# Mutating a minibinder against Klebsiella TolA

The binder covered a surface of the Klebsiella cell envelope integrity protein TolA made up of a largely nonpolar helix face, the loop leading into that helix, and the exposed edge of a neighbouring β-strand. Every structure and outcome described here was computed from predicted models of the interface, and none was measured.

Target sequence: MTCLFAPSLGNLGSPTFPPEHSKIVVYAAQIRNAIVAEMYEPDAYKGKACSIRIYLQPDGSVNSATAKEGDAKLCKAAISAITRAKIPAAPDNETYQRVKNAALDFRL

Starting binder, 76 residues: QSREERKEEFERLGEEIYRRLERRGFKDEEPFYKDEKNGYKMPAYFDPENDEIVLNIGNYSDKVIEALEEILEELQ

Modelled complex:
């Protein structure tokens, strides 16, 4: 048992996931962190929501951000924060293509 | 790939991330609660009704974000 299987790949019983899904989740967390870093008094909006559509460029710059619905003050603050956000470049083209036209669900 | 298949793939990832967060002591924290409509709410999830990726700009603690990054490294 020990010697015959020890030098092989060693991935028995380990779950695997499509790497593009993990990259999307990581990039979304990076986008979230960049936007929240630009929010003034985010606790003032607790219990409020705003839905926003964004278009990103591959370098992370925001081409447009449009409020769809939600609390007017939060939506205005969120768009301002998105405009100021220093969003990093997408890690690859596949991740970029999946998030370039995204809905943002602001629930602070 | 169908809308339902894309949703199921994100849900499987979310379930595994949630289990690993739970082992680290993170339980019942927004946005990682299971939601019957959308599965596990992560920084990104798939909305099958609109066939799009939704970015969840929730108020995650720094500890949850750090744990998530570690878990995603483990899963790659």
């Amino acid at each position: 048992m020990t010697c015959l299987f020890a030098p092989s790949l060693g991935n028995l019983g380990s779950p695997t996931f499509p790497p593009e899904h993990s990259k999307i989740v990581v990039y979304a967390a990076q986008i979230r962190n960049a936007i929240v870093a630009e929010m003034y008094e985010p606790d003032a909006y607790k219990g409020k929501a705003c839905s926003i559509r964004i278009y990103l460029q591959p370098d992370g710059s925001v081409n447009s951000a449009t409020a769809k619905e939600g609390d007017a003050k939060l939506c205005k603050a969120a768009i301002s924060a998105i405009t100021r956000a220093k969003i990093p470049a997408a890690p690859d083209n596949e991740t970029y293509q999946r998030v370039k036209n995204a809905a943002l669900d602001f629930r602070l | 790939q169908s809308r339902e298949e894309r949703k199921e793939e994100f849900e499987r990832l979310g379930e595994e991330i949630y289990r690993r967060l739970e082992r680290r002591g993170f339980k019942d924290e927004e946005p990682f609660y299971k939601d019957e409509k959308n599965g596990y709410k992560m920084p990104a999830y798939f909305d099958p009704e609109n066939d799009e990726i939704v970015l969840n700009i929730g108020n995650y603690s720094d500890k949850v974000i750090e744990a998530l990054e570690e878990i995603l490294e483990e899963l790659q």

The binder's second strand paired with the target's strand at A103 and D105. Its first helix lay against target F17 and H21, and its second against target S22, V25 and V26. Each design added a mutation to the incumbent, the best binder so far, and was compared with it.

## 1. G58A

G58A outperformed the starting binder in silico and became the incumbent. This loop position kept its backbone hydrogen bond to target R32, while binder A44 gained contact with target I24. Alanine is less flexible than glycine and may have steadied the loop where it left the paired strand.

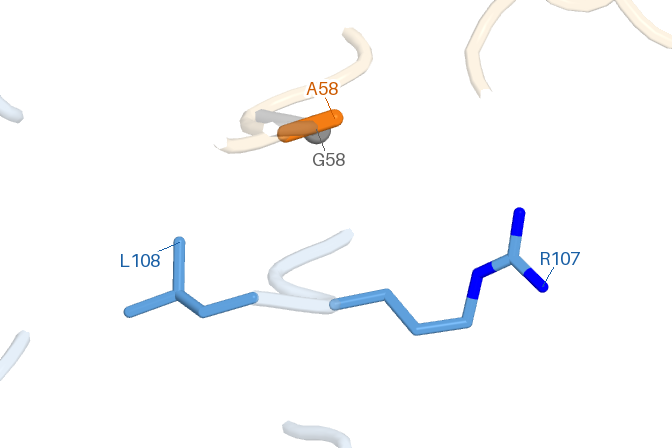
G58A near target R107 and L108, with the old side chain in gray, the new one in orange and target residues in blue. In every panel, a dashed line is a polar contact in that particular model; the discussion ignores those that don't recur across predictions.

## 2. E52A

Predicted affinity fell with E52A. The glutamate, on the binder's second strand, had formed a salt bridge with target R53, whereas alanine only grazed target R53 and N101. Losing the charge pair was the likely cost, although binder P43, A44 and Y60 also lost interactions.

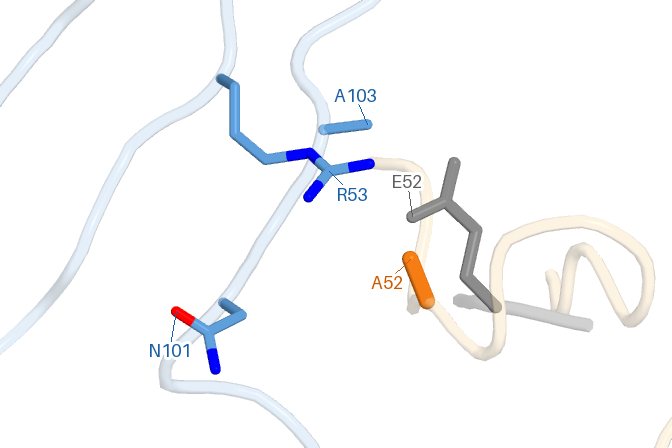
E52A with target R53, N101 and A103.

## 3. E52Y

E52Y underperformed the incumbent in silico. Tyrosine rested against target R53 and A103 but could not reproduce the salt bridge, and binder P43 and A44 lost contacts with the target helix. With small and large neutral side chains both falling short, charge appeared to matter more than bulk.

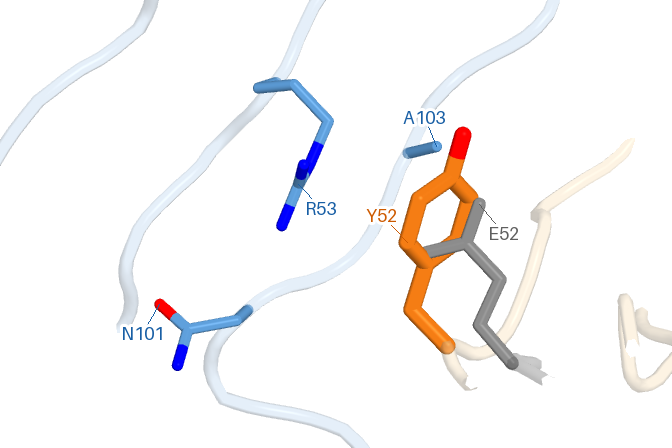
E52Y beside target R53, N101 and A103.

## 4. R12M

R12M left computed binding about level and was not kept. On the first helix, arginine had only brushed target F17, and methionine settled against target P15 instead. A flexible nonpolar chain suits a proline ring, but this contact brought no evident benefit.

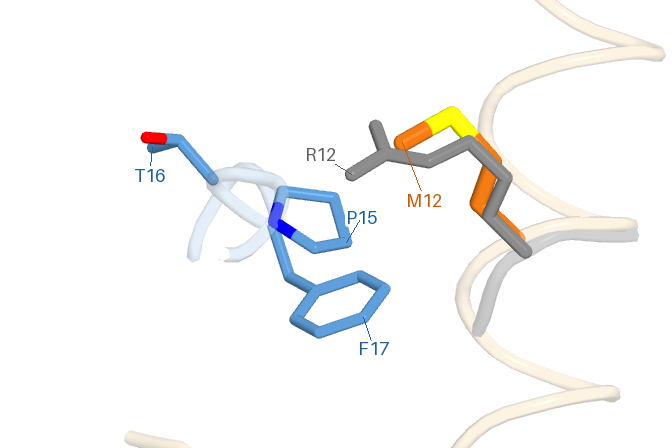
R12M near target P15, T16 and F17.

## 5. A44M

The A44M design was less likely to bind, by the model. Alanine on the first strand had touched target I24 and V25, while methionine reached V25 and A28. Some contacts appeared elsewhere, but binder F10 lost target H21 and binder P43 lost target V25, suggesting that the longer side chain displaced its neighbours.

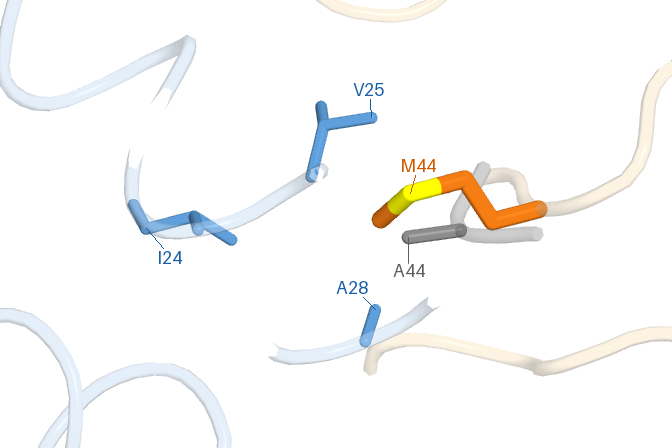
A44M with target I24, V25 and A28.

## 6. P43I

Computed binding went down with P43I. The loop proline had lain across target V25, A28 and A29, whereas isoleucine sat farther along that helix, at A29 and R32. Binder A44 also lost target I24 and V25. Proline's compact, rigid ring probably helped seat this stretch of the binder.

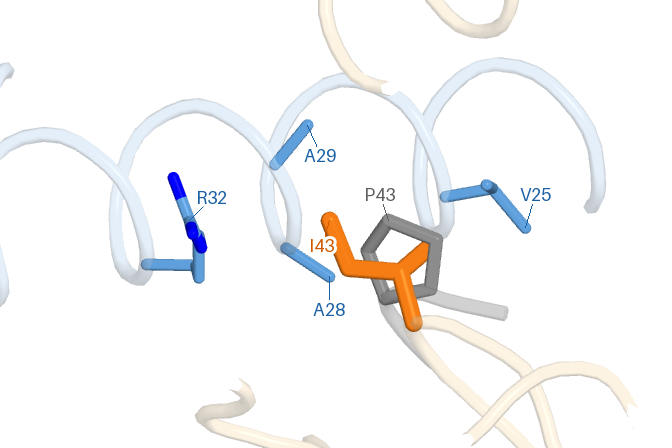
P43I alongside target V25, A28, A29 and R32.

## 7. L13N

L13N was expected to give a weaker binder. Leucine on the first helix had spanned target F17 and H21, but asparagine retained only F17, and a hydrogen bond from binder N59 to target D43 disappeared. A polar amide was plausibly a poorer partner for these rings than leucine's hydrocarbon side chain.

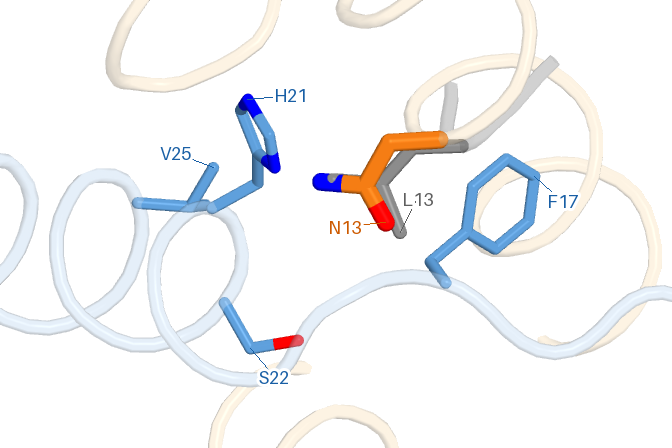
L13N with target F17, H21, S22 and V25.

## 8. E52G

With E52G, the design underperformed in silico. The model could not place the binder reliably, so no new contacts could be read. Glycine removed the charge that had paired with target R53, as alanine and tyrosine had, and its flexibility may also have loosened the strand.

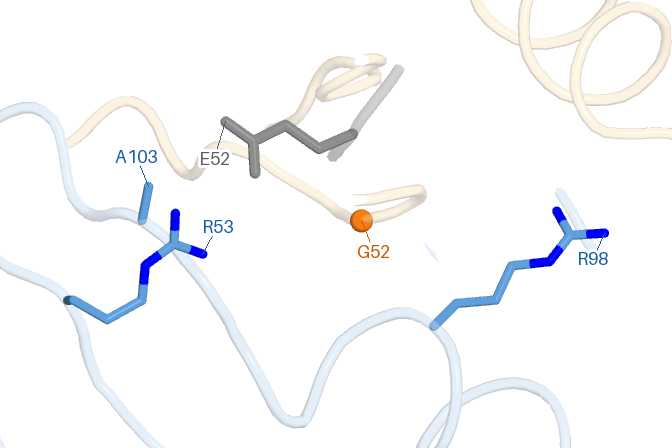
E52G with target R53, R98 and A103.

## 9. E9L

E9L lowered predicted affinity. Leucine touched target H21 from the first helix just as glutamate had, so the local contacts did not explain the decline. Elsewhere, binder I53 gained a backbone hydrogen bond, but binder Y45 lost its hydrogen bond to target D105, and binder P43 and A44 lost helix contacts.

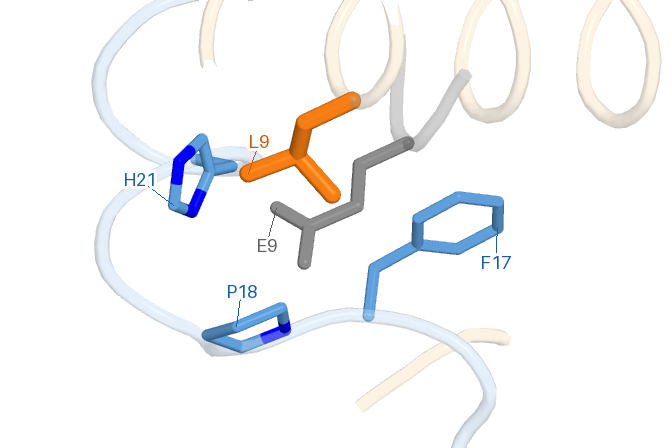
E9L near target F17, P18 and H21.

## 10. E9Y

Computed binding also dropped with E9Y. Tyrosine kept target H21 and extended to F17 and P18, while binder A44 lost target I24 and binder L72 lost target S22. Broader local contact was therefore not enough. Both replacements removed glutamate's charge and disturbed other contacts, and either effect could have contributed.

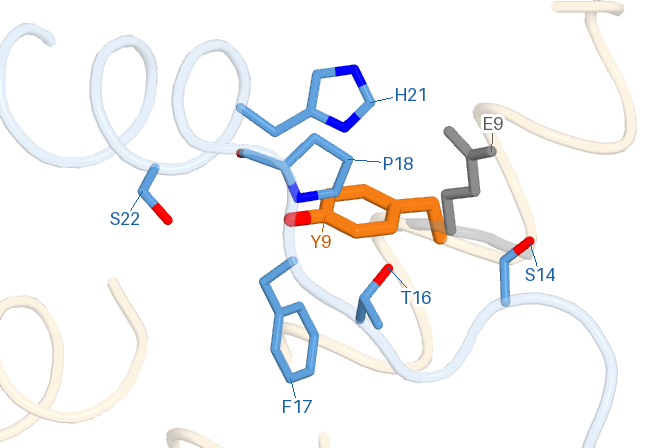
E9Y among target residues including F17, P18 and H21.

## 11. Y60D

Predicted affinity hardly moved with Y60D, and tyrosine stayed. In this loop, tyrosine had leaned on target R32 and made a backbone hydrogen bond to it. Aspartate formed a salt bridge instead, while binder A58 lost its own bond to that arginine. The gain and the losses may have cancelled.

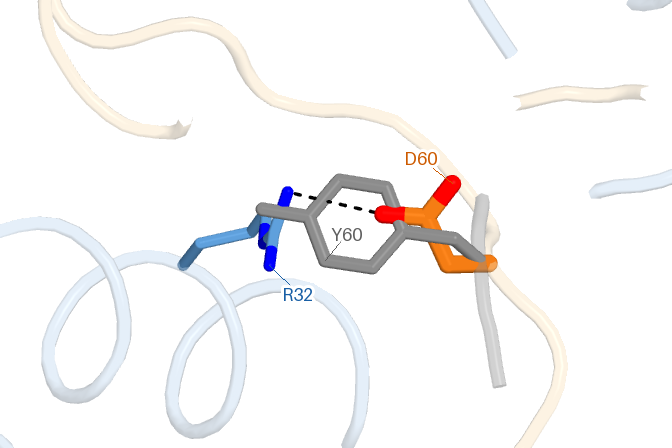
Y60D beside target R32.

## 12. L55Y

L55Y made the design far less likely to bind, by the model. Leucine had nestled among target A28, I31, A102 and L104, between helix and strand, with its backbone hydrogen-bonded to target A103 and D105. Tyrosine yielded no trustworthy bound arrangement. Its large, polar-tipped ring probably could not fit without disrupting the strand pairing.

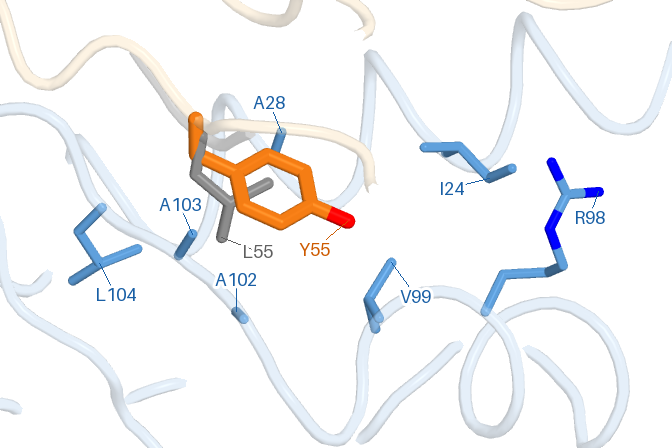
L55Y with target residues including A28, A102, A103 and L104.

## 13. F10W

Predicted affinity rose sharply with F10W, which joined G58A in the incumbent. Before the mutation, phenylalanine on the first helix had contacted only target H21. Tryptophan covered target H21, I24 and V25 and hydrogen-bonded to H21, although binder E9 lost contact with that histidine. The indole offers both a broader surface and a hydrogen-bond donor, which likely suited this partly polar patch.

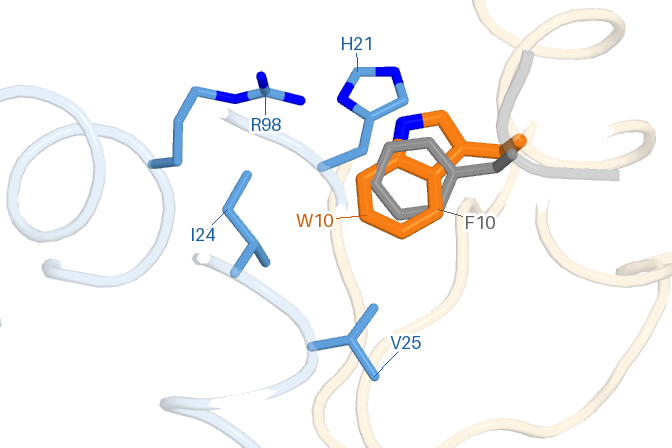
F10W with target H21, I24, V25 and R98.

## 14. E73K

E73K performed about as well as the incumbent in silico and was set aside. Neither side chain engaged the target consistently from this position on the second helix, which may explain why reversing the charge mattered so little.

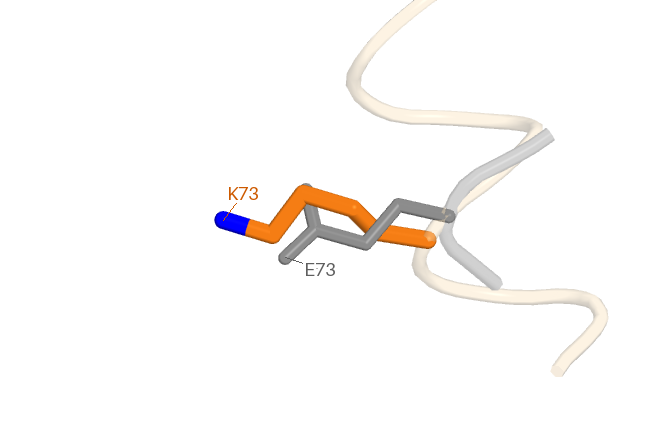
E73K, with no target residue close enough to be drawn.

## 15. R23K

Computed binding was essentially unchanged by R23K, so arginine remained. The swap preserved a positive charge on the first helix, and neither residue made lasting contact with the target.

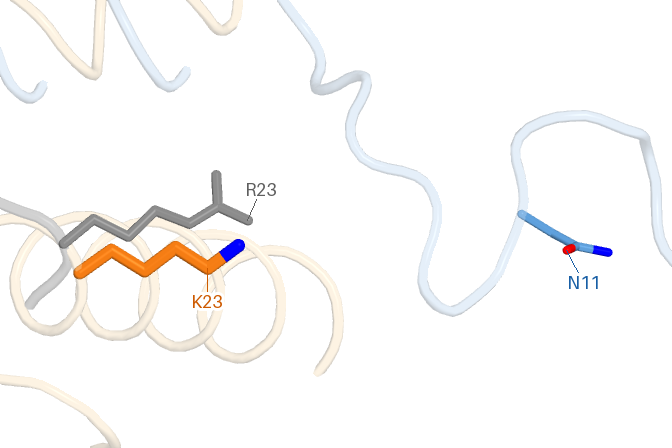
Binder R23K near target N11.

## 16. M42L

The M42L design was about as likely to bind as the incumbent, by the model, and was not adopted. Both residues touched target V25 from the binder's loop, suggesting that either nonpolar chain could serve. A new contact between binder Q76 and target S22 brought no apparent advantage.

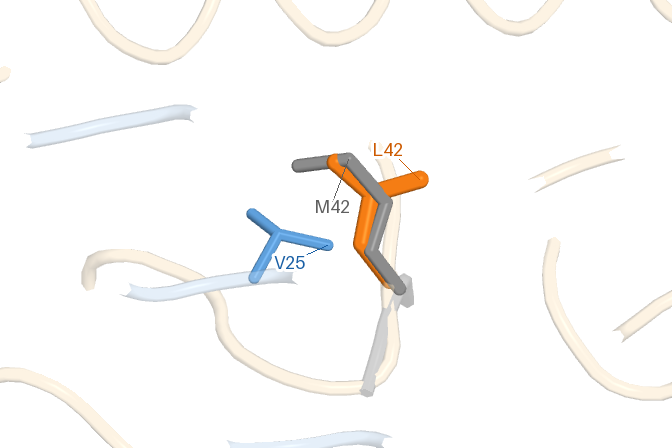
M42L beside target V25.

## 17. E69I

E69I was expected to make a stronger binder and was carried forward with G58A and F10W. Glutamate on the second helix had only skimmed target N33, isoleucine had no persistent target contact, and binder L55 lost target A28. These contacts did not explain the gain. One possibility was that an uncharged residue sat more comfortably near the nonpolar face of the target helix.

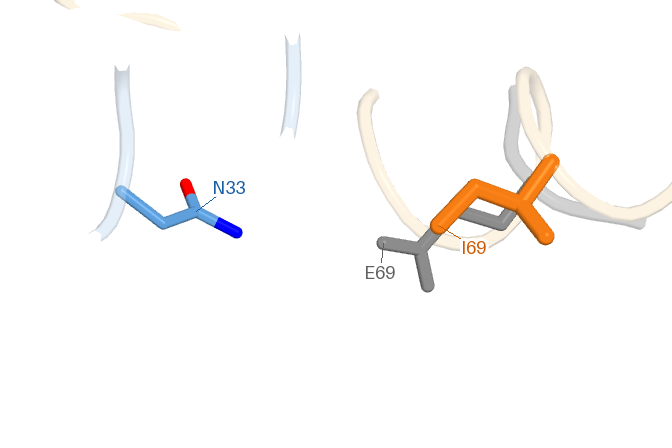
E69I near target N33.

## 18. L55V

L55V left predicted affinity roughly where it was, and leucine was retained. Valine preserved the backbone hydrogen bonds to target A103 and D105 and the contact with L104, trading target I31 and A102 for A28. Binder I69 also reached target V26. Unlike tyrosine, this small aliphatic residue, common in β-strands, seemed to fit the available space.

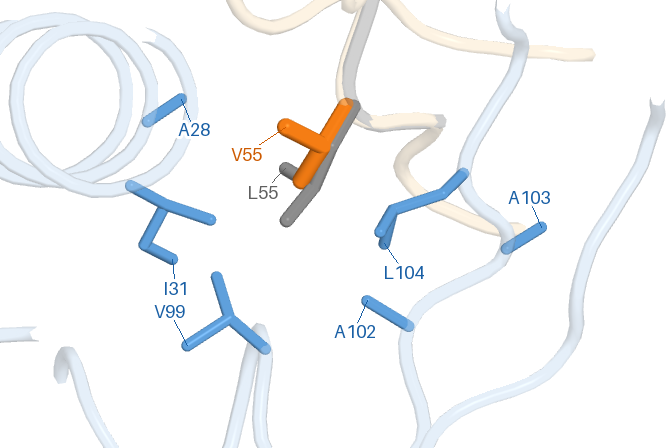
L55V among target residues including A28, I31, A102 and L104.

## 19. L72A

Computed binding went up with L72A, which entered the incumbent. Leucine on the second helix had touched target S22, V25 and V26, and alanine kept only V25. Binder E16, V54 and L55 gained contacts with target P15, D105 and A28, respectively. Meanwhile, binder W10 lost target V25, and binder A44 lost target I24 and V25. The smaller side chain may have let the binder settle into a better overall fit.

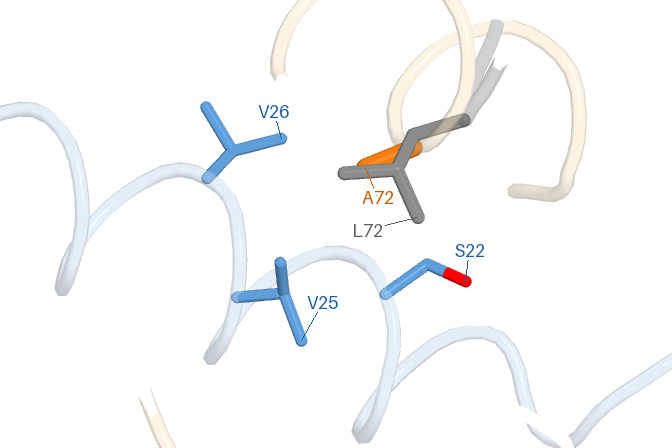
L72A with target S22, V25 and V26.

## The final design

The best design overall was F10W+G58A+E69I+L72A. It far outperformed the starting binder in silico, and its interface was predicted with confidence.

Final sequence: QSREERKEEWERLGEEIYRRLERRGFKDEEPFYKDEKNGYKMPAYFDPENDEIVLNIANYSDKVIEALIEIAEELQ

In this model, binder W10 lay against target H21 and I24 without the hydrogen bond seen earlier, so that bond may not have been essential. Binder I69 now touched target A29, and the strand pairing extended to target R107.

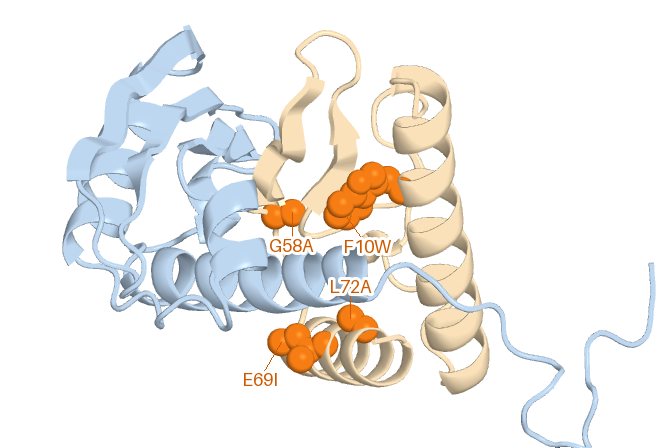
The whole final complex, with the target in pale blue, the binder in pale orange and the side chains that differ from the start as orange spheres.

## What this target wants from a binder

The predictions favored a binder strand paired with the target backbone at A103, D105 and R107, with aliphatic side chains facing the space between the target's strand and helix. Binder position 55 accepted leucine or valine, while tyrosine was strongly disfavored. Binder I57, never varied, contacted target R32, I35, L104 and F106. At one end of the strand, the model preferred glutamate at binder position 52, opposite target R53, to every neutral replacement tried. At the other, it preferred alanine to glycine at 58.

Around target F17, H21 and I24, the predictions favored tryptophan at binder position 10, the largest single gain, along with leucine at 13 and glutamate at 9. Along the target helix from V25 to A29, they favored compact residues at binder positions 43, 44 and 72 (proline, alanine and alanine), and isoleucine over glutamate at 69, for less certain reasons. The substitutions tried at binder positions 12, 23, 42, 60 and 73 made little difference.

By the model, the changes to avoid in the binder were removing the charge at 9 or 52, making 13 polar, replacing the proline at 43, and adding bulk at 44, 55 or 72.